Side chains at a nanobody interface with a NIPSNAP protein

The starting design was a nanobody (VHH) of 121 residues, set against a NIPSNAP domain-containing protein from Hydrogenophaga sp., or possibly one domain of it.

Target sequence: MIAFVRVAGVKPGKTGAALAFAKEMATYFKETQKRELEVLLPIGGAVQRVAWSARYNDLTELESVMNKLTSDPKYWELVNSASDNFIPGSFHDAIWKTV

Starting nanobody: QVQLQESGGGLVQAGGSLRLSCAASGRLGSNAPVGWYRQAPGKERELVATIPSGDVTSYADSVRGRFTIARDNAKNTVYLQMNSLNPEDTAVYYCNANEMERFFGPIETYWGQGTQVTVSS

This is the structural model for those sequences.
Amino acid sequence: MIAFVRVAGVKPGKTGAALAFAKEMATYFKETQKRELEVLLPIGGAVQRVAWSARYNDLTELESVMNKLTSDPKYWELVNSASDNFIPGSFHDAIWKTV
Amino acid sequence: QVQLQESGGGLVQAGGSLRLSCAASGRLGSNAPVGWYRQAPGKERELVATIPSGDVTSYADSVRGRFTIARDNAKNTVYLQMNSLNPEDTAVYYCNANEMERFFGPIETYWGQGTQVTVSS
Repeated sequence: MIAFVRVAGVKPGKTGAALAFAKEMATYFKETQKRELEVLLPIGGAVQRVAWSARYNDLTELESVMNKLTSDPKYWELVNSASDNFIPGSFHDAIWKTV
Repeated sequence: QVQLQESGGGLVQAGGSLRLSCAASGRLGSNAPVGWYRQAPGKERELVATIPSGDVTSYADSVRGRFTIARDNAKNTVYLQMNSLNPEDTAVYYCNANEMERFFGPIETYWGQGTQVTVSS
């Protein structure tokens, strides 16, 4: 199994808007990819962040899903509508293998 | 780092045409998502036209058939041809692009400073 995790830093005063966007992205992801996208908030350690997580059978499946998202104009409209809520350069993607 | 600069805005009579240009300083991938948004006074910024990847284009319903988005990768420039303009098209137009380092890498979002388009009746 592959775990994909994306973390982004949230600008001061933008936590509510960033969370609303994260939930909207999760809804879009479920509707278009028939998959769950978990929305994660920090409850300890570094705060002012939002994360998204999804699981895939392998890298081929992850790549297929990402290709569908990035070719969909609605995906970019969602990303771009919320860009002002996040700290520039703070997006970090990680890909993990479960054992 | 990518910087976007719009040009070609101005005042035009209803029924007229304008061509907006967006020059990128820095390298955008040939398949990088690019688009045009607009914001009228008192309204939220809205999508006008986009090339999300490859050669696929998409348009807002309000501009379909009147506006055409095009990309010239050799010139590192994105265009918006606007025909049959009406006063409701009056807005600041913003160029947008996203950096795609990898399929799975970070996404960076870039916006231009905007160009004013004013359509008089």

Residues are numbered sequentially along each chain, without an antibody numbering scheme. Every structure and every effect on binding came from computation, with no experiment behind it.

The nanobody lay along a target helix. Its CDR2 loop covered target Ser71 and Pro73, while Pro33 in CDR1 and Asn98 and Ile107 in CDR3 rested on target Trp76. Binder Tyr37, Asn96 and Asn98 hydrogen-bonded to target Asn80, and framework Arg45 formed a salt bridge with target Asp84. Further along CDR3, Phe103 met target Glu63 and Phe104 met target Ile95. Each step made several binder replacements in the best design so far, called the working design.

The first step, Pro52Thr with Ser53Ala in CDR2, weakened predicted binding. Thr52 kept proline's contacts with target Ser71 and Pro73, reached Trp76, and hydrogen-bonded to the Ser71 backbone. Ala53, like the serine, only grazed the target. These contacts did not explain the decline, and the starting design stayed.

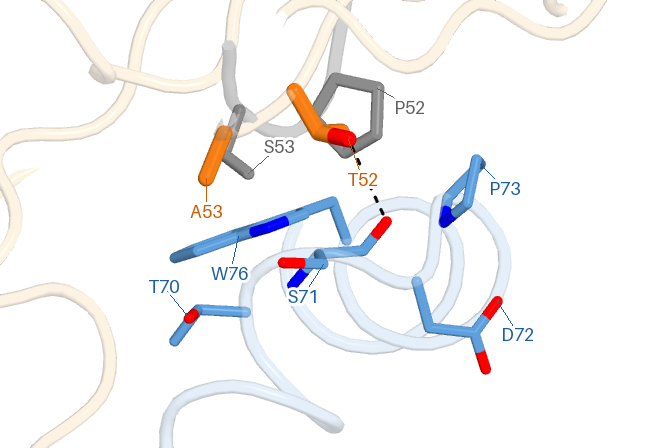
Pro52Thr and Ser53Ala near target Ser71, Pro73 and Trp76, with old side chains gray, new ones orange and target residues blue. The close-ups each come from a single predicted structure, whose polar contacts are dashed; some don't hold up in repeat predictions, and the text doesn't count them.

The Pro33Ser, Asn96Pro and Phe104Tyr variant was dropped, being predicted to bind far worse. It could not be placed reliably on the target, so its contacts were unknown. Proline lacks the side-chain amide through which Asn96 had bonded to target Asn80, one possible cause among several.

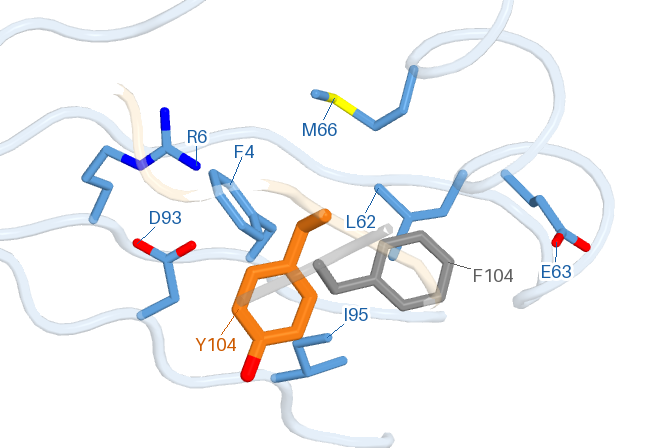
Phe104Tyr with target Phe4, Arg6, Met66 and Ile95.

With Ser53Phe, Phe103Asn and Gly105Asn, predicted binding went down. Phe53 settled against target Thr70 and made backbone hydrogen bonds there and to Ser71. Asn103 traded packing on target Glu63 for a hydrogen bond to Asn67, and Asn105 remained peripheral. The new bonds may not have repaid the loss of the aromatic ring at 103.

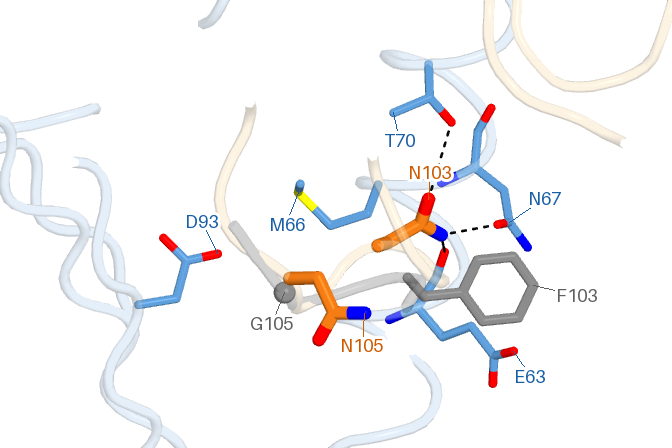
Phe103Asn and Gly105Asn with target Glu63, Asn67 and Asp93.

Once Pro33His, Ser53Asp and Phe103Asp were made, the binder was expected to grip far more loosely. Its position became uncertain. An aspartate where Phe103 had touched target Glu63 could bring like charges together, though the contact of Pro33 with target Trp76 was also at stake.

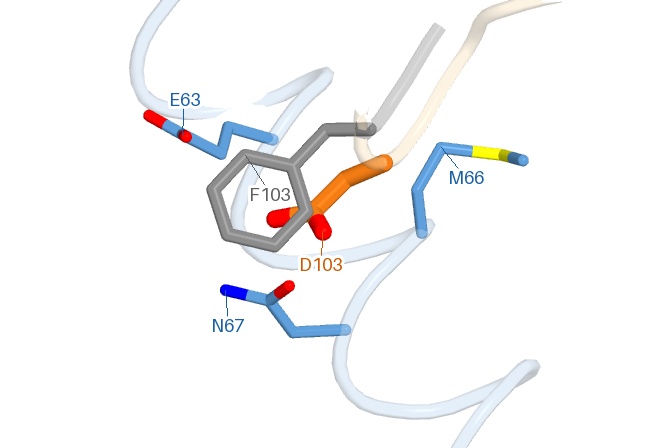
Phe103Asp with target Glu63, Met66 and Asn67.

For Pro33Gln, Phe103Tyr and Ile107Asn, the prediction was much weaker binding. No dependable arrangement emerged. Pro33 and Ile107 had both offered nonpolar surface to target Trp76, and polar amides were plausibly poorer partners for its ring.

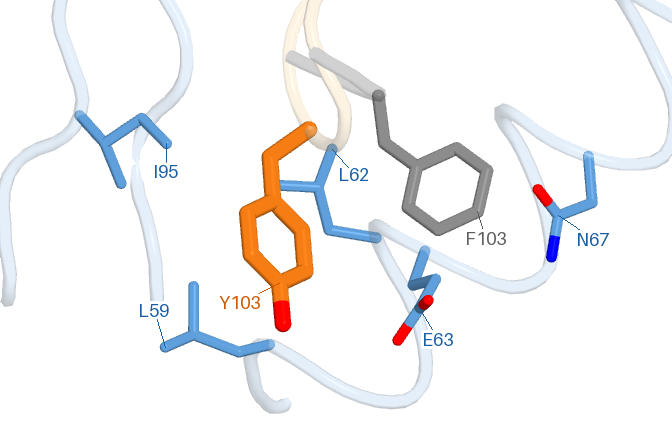
Phe103Tyr with target Leu62, Glu63 and Ile95.

The Pro33His, Phe103Gln and Phe104Ile variant was also set aside, with worse predicted binding. It altered the side chains facing target Trp76, Glu63 and Ile95 and removed both phenylalanine rings from CDR3. The modelled complex was too uncertain to show which change mattered.

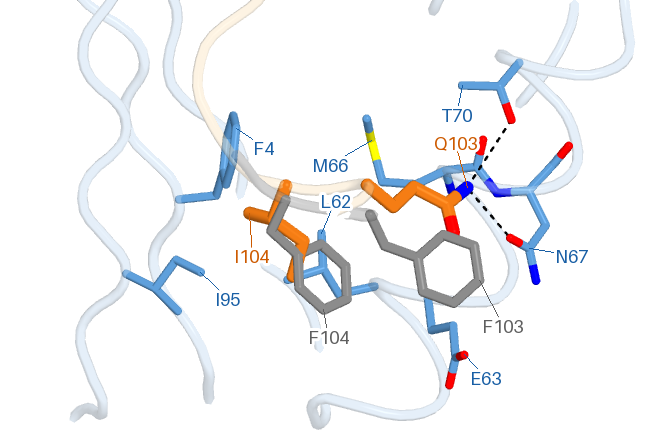
Phe104Ile and Phe103Gln with target Phe4, Glu63 and Ile95.

Making Pro33Trp and Pro106Gly sent predicted binding sharply down. Again the placement was unreliable. Tryptophan may have been too large for the spot beside target Trp76. Pro106 had scarcely reached target Phe91, but proline restrains a backbone, so glycine could have loosened CDR3.

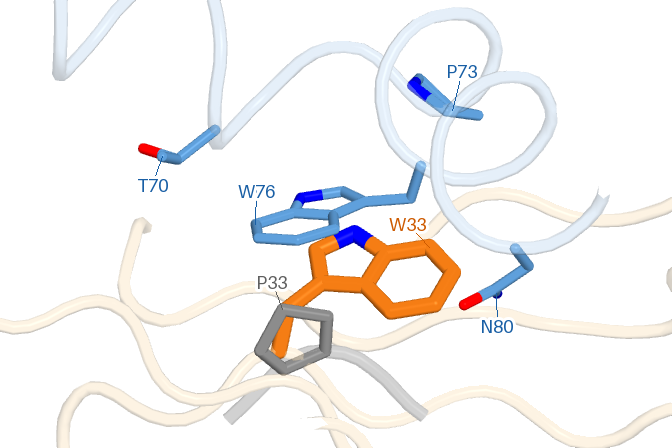
Pro33Trp with target Pro73, Trp76 and Asn80.

After Ser58Asn, Phe103Leu and Gly105Asn, the modelled grip was looser than the working design's. Asn58 in CDR2 still lay on target Pro73, Leu103 still lay on Glu63, and Asn105 only brushed Asp93. Binder Ser53 even gained packing on target Ser71, so the contacts offered no clear reason.

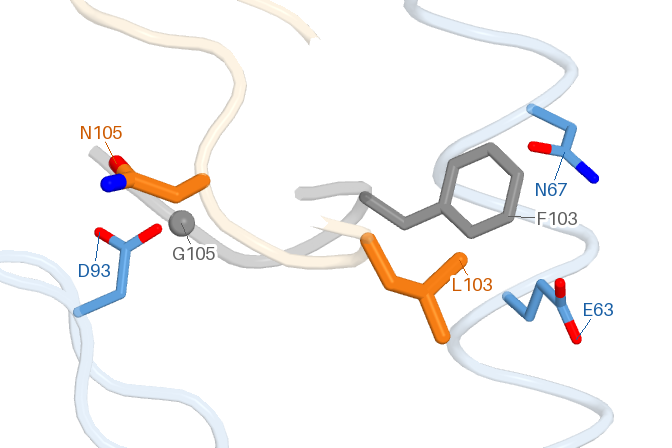
Phe103Leu and Gly105Asn with target Glu63, Asn67 and Asp93.

Pro52Thr, Asn98Tyr and Pro106His greatly weakened predicted binding. The new contacts could not be established. Asn98 had both packed on target Trp76 and bonded to Asn80, a double role that a bulky tyrosine might not fill. The starting design remained the working design.

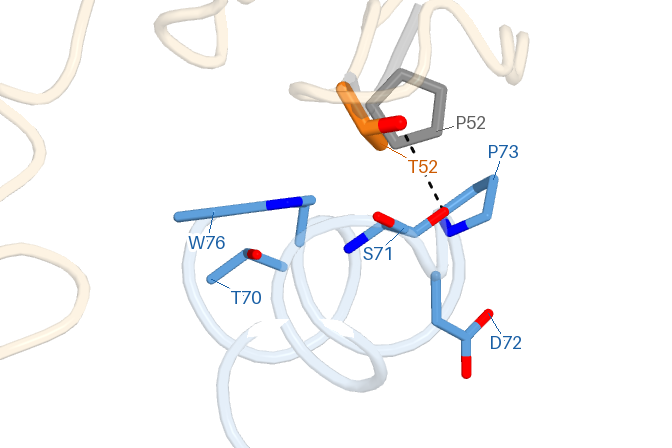
Pro52Thr with target Ser71, Pro73 and Trp76.

The Pro52Val, Ser58Leu and Met100Tyr variant was a keeper, predicted to bind better. Val52 retained target Ser71 and Pro73 and added Trp76. Leu58 spread from target Pro73 to Lys74, and binder Val56 joined it on Pro73. In CDR3, Tyr100 packed on target Thr70 and Trp76, which methionine had only skimmed. Broader nonpolar coverage of the helix was a likely reason, although Thr52 had also reached Trp76 in a variant that fared worse. All three replacements entered the working design.

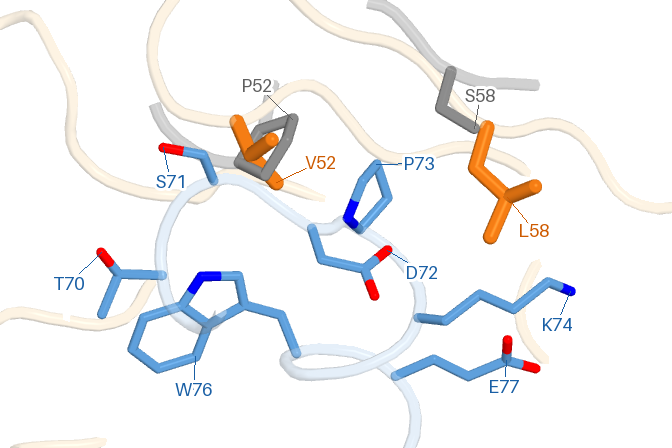
Pro52Val and Ser58Leu with target Ser71, Pro73, Lys74 and Trp76.

With Gly54Asn, Phe104Gly and Thr109Trp, predicted binding went up. Thr109 in CDR3 had touched only target Ser83. Trp109 covered target Val79, Asn80, Ser83 and Phe91 and hydrogen-bonded to Asn80 and the Val79 backbone. Tryptophan's broad ring system and polar NH suit such a mixed surface. Gly104 gave up target Ile95, but its backbone and that of Phe103 now bonded to target Arg6, perhaps because glycine let the loop adjust. Binder Ser53 gained a bond to target Ser71, while Asn54 in CDR2 had no lasting contact. The three were carried forward together, with no way to divide the credit.

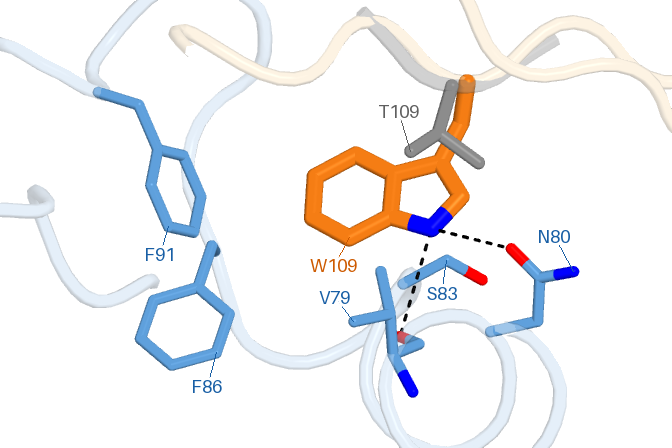
Thr109Trp with target Val79, Asn80, Ser83 and Phe91.

Once Pro33Thr, Leu58Phe and Asn98Leu were made, the predicted grip was far looser. The complex could not be modelled with confidence. Leucine could not supply the side-chain hydrogen bond from Asn98 to target Asn80, and the other replacements may have disturbed packing on target Trp76, Pro73 and Lys74.

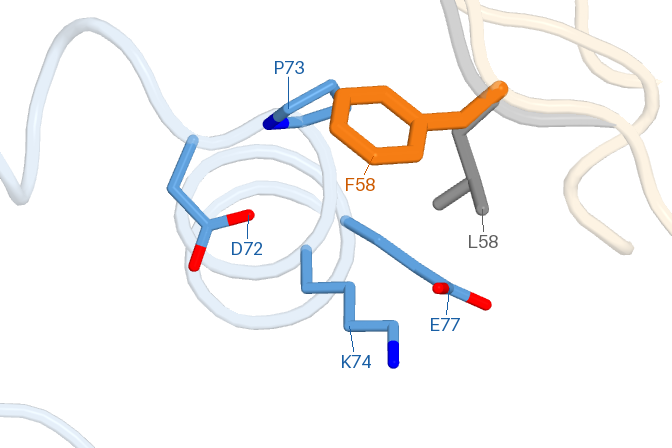
Leu58Phe with target Pro73, Lys74 and Glu77, the variant overlaid on the earlier design's pose.

For Leu58Ser and Phe103Met, binding was predicted to be much weaker. Ser58 kept target Pro73 but lost Lys74, and binder Tyr37 stopped packing on target Asn80. Phe103 had by now rested on target Leu62, Glu63 and Ile95. Met103 exchanged Glu63 for Phe4 and Met66 and kept the backbone bond to Arg6, while binder Ile107 gained a backbone bond to target Gly89. Losing leucine's coverage or phenylalanine's rigid ring could have outweighed these gains.

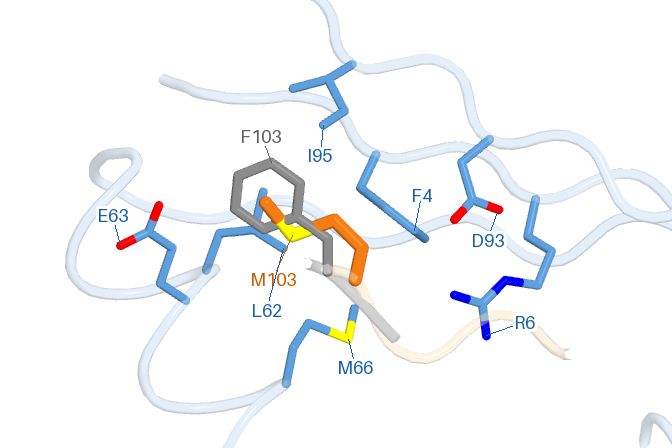
Phe103Met with target Phe4, Leu62, Met66 and Ile95.

The Pro33Phe, Asn96Gln and Gly105Asp variant was discarded as a far worse predicted binder. It had no trustworthy placement. Glutamine's extra length may have misaligned the bond to target Asn80, phenylalanine may have crowded Trp76, and Asp105 put a negative charge at a position near target Asp93.

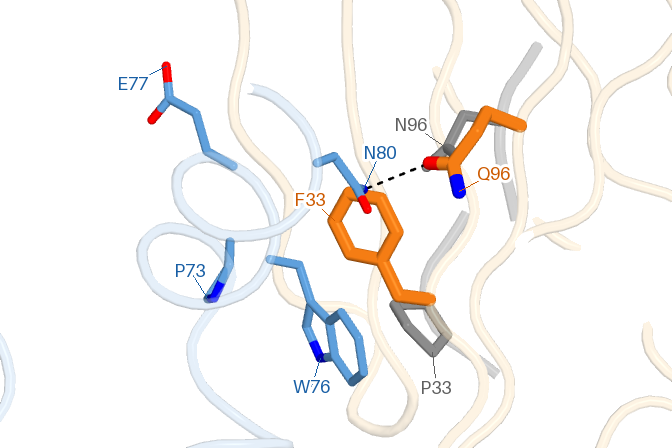
Pro33Phe and Asn96Gln with target Trp76, Glu77 and Asn80.

Making Val56Tyr, Asn98Tyr and Tyr100Ser lowered predicted binding steeply. The binding geometry was unresolved. Serine was probably too small to replace the ring of Tyr100 on target Thr70 and Trp76, while the new tyrosines added bulk where smaller residues had met target Pro73 and Asn80.

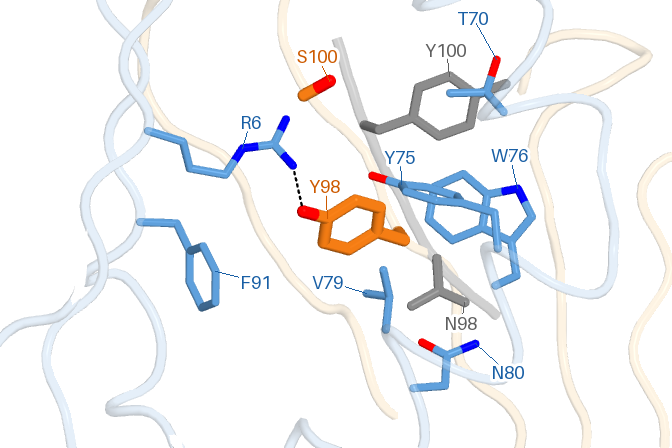
Asn98Tyr and Tyr100Ser with target Thr70, Trp76 and Asn80.

After Ser53Gln, Tyr100Arg and Gly104Pro, the binder was expected to hold less tightly. Gln53 bonded to target Thr70 in place of Ser71 and packed on both, but Arg100 found no stable partner. Pro104 touched target Ile95, and binder Ile107 reached Arg6, yet the backbone bonds from 103 and 104 to target Arg6 disappeared. Proline's restricted backbone and the missing tyrosine ring were both plausible causes, and the working design stood.

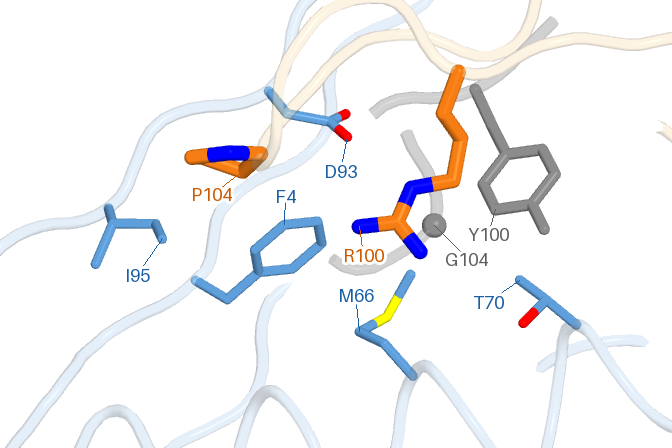
Gly104Pro and Tyr100Arg with target Met66, Thr70 and Ile95, the old binder overlaid on the new pose.

Ala32Asp with Gly105Arg improved predicted binding. Position 32 in CDR1 had no persistent contact before or after. Gly105 had merely grazed target Arg6 and Asp93, whereas Arg105 lay along Arg6, Phe91, His92 and Asp93 and hydrogen-bonded to the Phe91 backbone. Binder Phe103 also reached target Phe4. Arginine's long chain and bond-donating tip probably suited these strands, although an indirect effect of Asp32 could not be excluded. Both were carried forward.

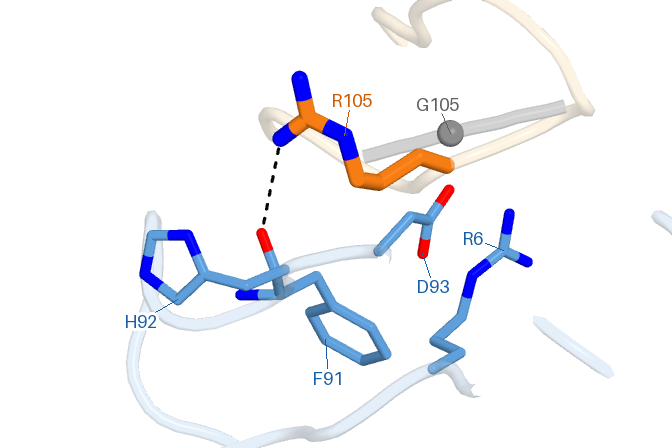
Gly105Arg with target Arg6, Phe91, His92 and Asp93.

The Arg102Ala and Arg105Trp variant was predicted to bind worse and was dropped. Ala102 in CDR3 lost arginine's salt bridge with target Glu63. Trp105 made only glancing contact with target Arg6 and Asp93, and framework Trp111 stopped packing on target Asn80. Bulk alone apparently did not reproduce the fit of Arg105.

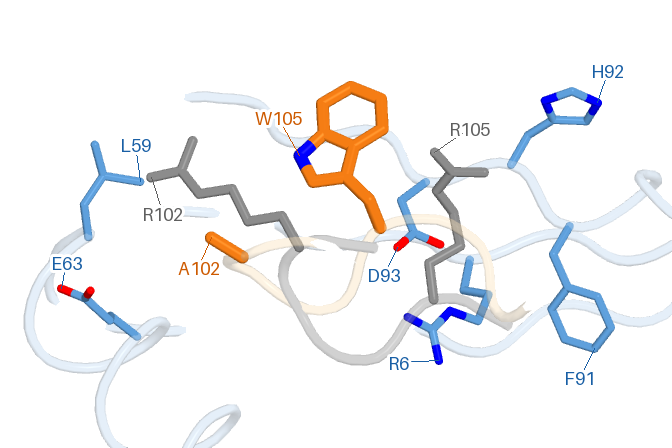
Arg105Trp and Arg102Ala with target Arg6, Glu63, Phe91 and Asp93.

The best design overall carried Ala32Asp, Pro52Val, Gly54Asn, Ser58Leu, Met100Tyr, Phe104Gly, Gly105Arg and Thr109Trp. It was predicted to bind far better than the start, through a confidently modelled interface.

Final nanobody: QVQLQESGGGLVQAGGSLRLSCAASGRLGSNDPVGWYRQAPGKERELVATIVSNDVTLYADSVRGRFTIARDNAKNTVYLQMNSLNPEDTAVYYCNANEYERFGRPIEWYWGQGTQVTVSS

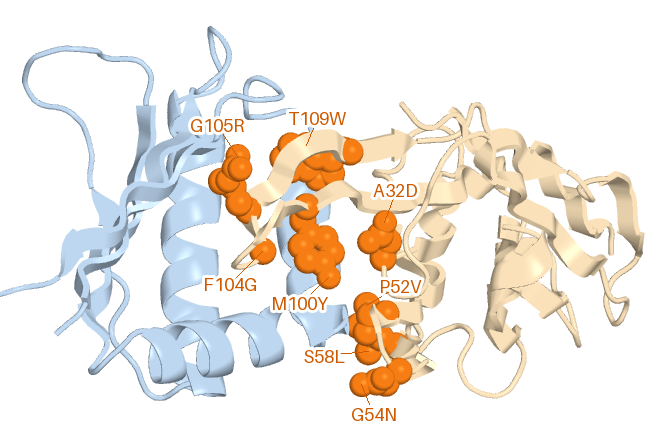
The whole final complex, with the target pale blue, the binder pale orange and side chains differing from the start as orange spheres.

On the helix around target Pro73 and Trp76, the predictions favored nonpolar cover from binder Pro33, Val52, Val56, Leu58 and Tyr100. Around target Asn80 they favored hydrogen-bonding partners: Tyr37, the short amides Asn96 and Asn98, and the broad Trp109. Toward the target's strands and adjoining helix, they favored Arg102 paired with target Glu63, Phe103 among target Phe4, Leu62, Met66 and Ile95, a flexible Gly104, whose backbone ultimately bonded to target Tyr75, and a long Arg105 along target Phe91 to Asp93.

The predictions disfavored replacing binder Pro33, Asn96 or Asn98, since every such variant lost a reliable placement. They also disfavored giving up Phe103 or Tyr100, shrinking Leu58, or stiffening position 104 with proline. Because no replacement was tested alone, these preferences were inferences from groups of changes.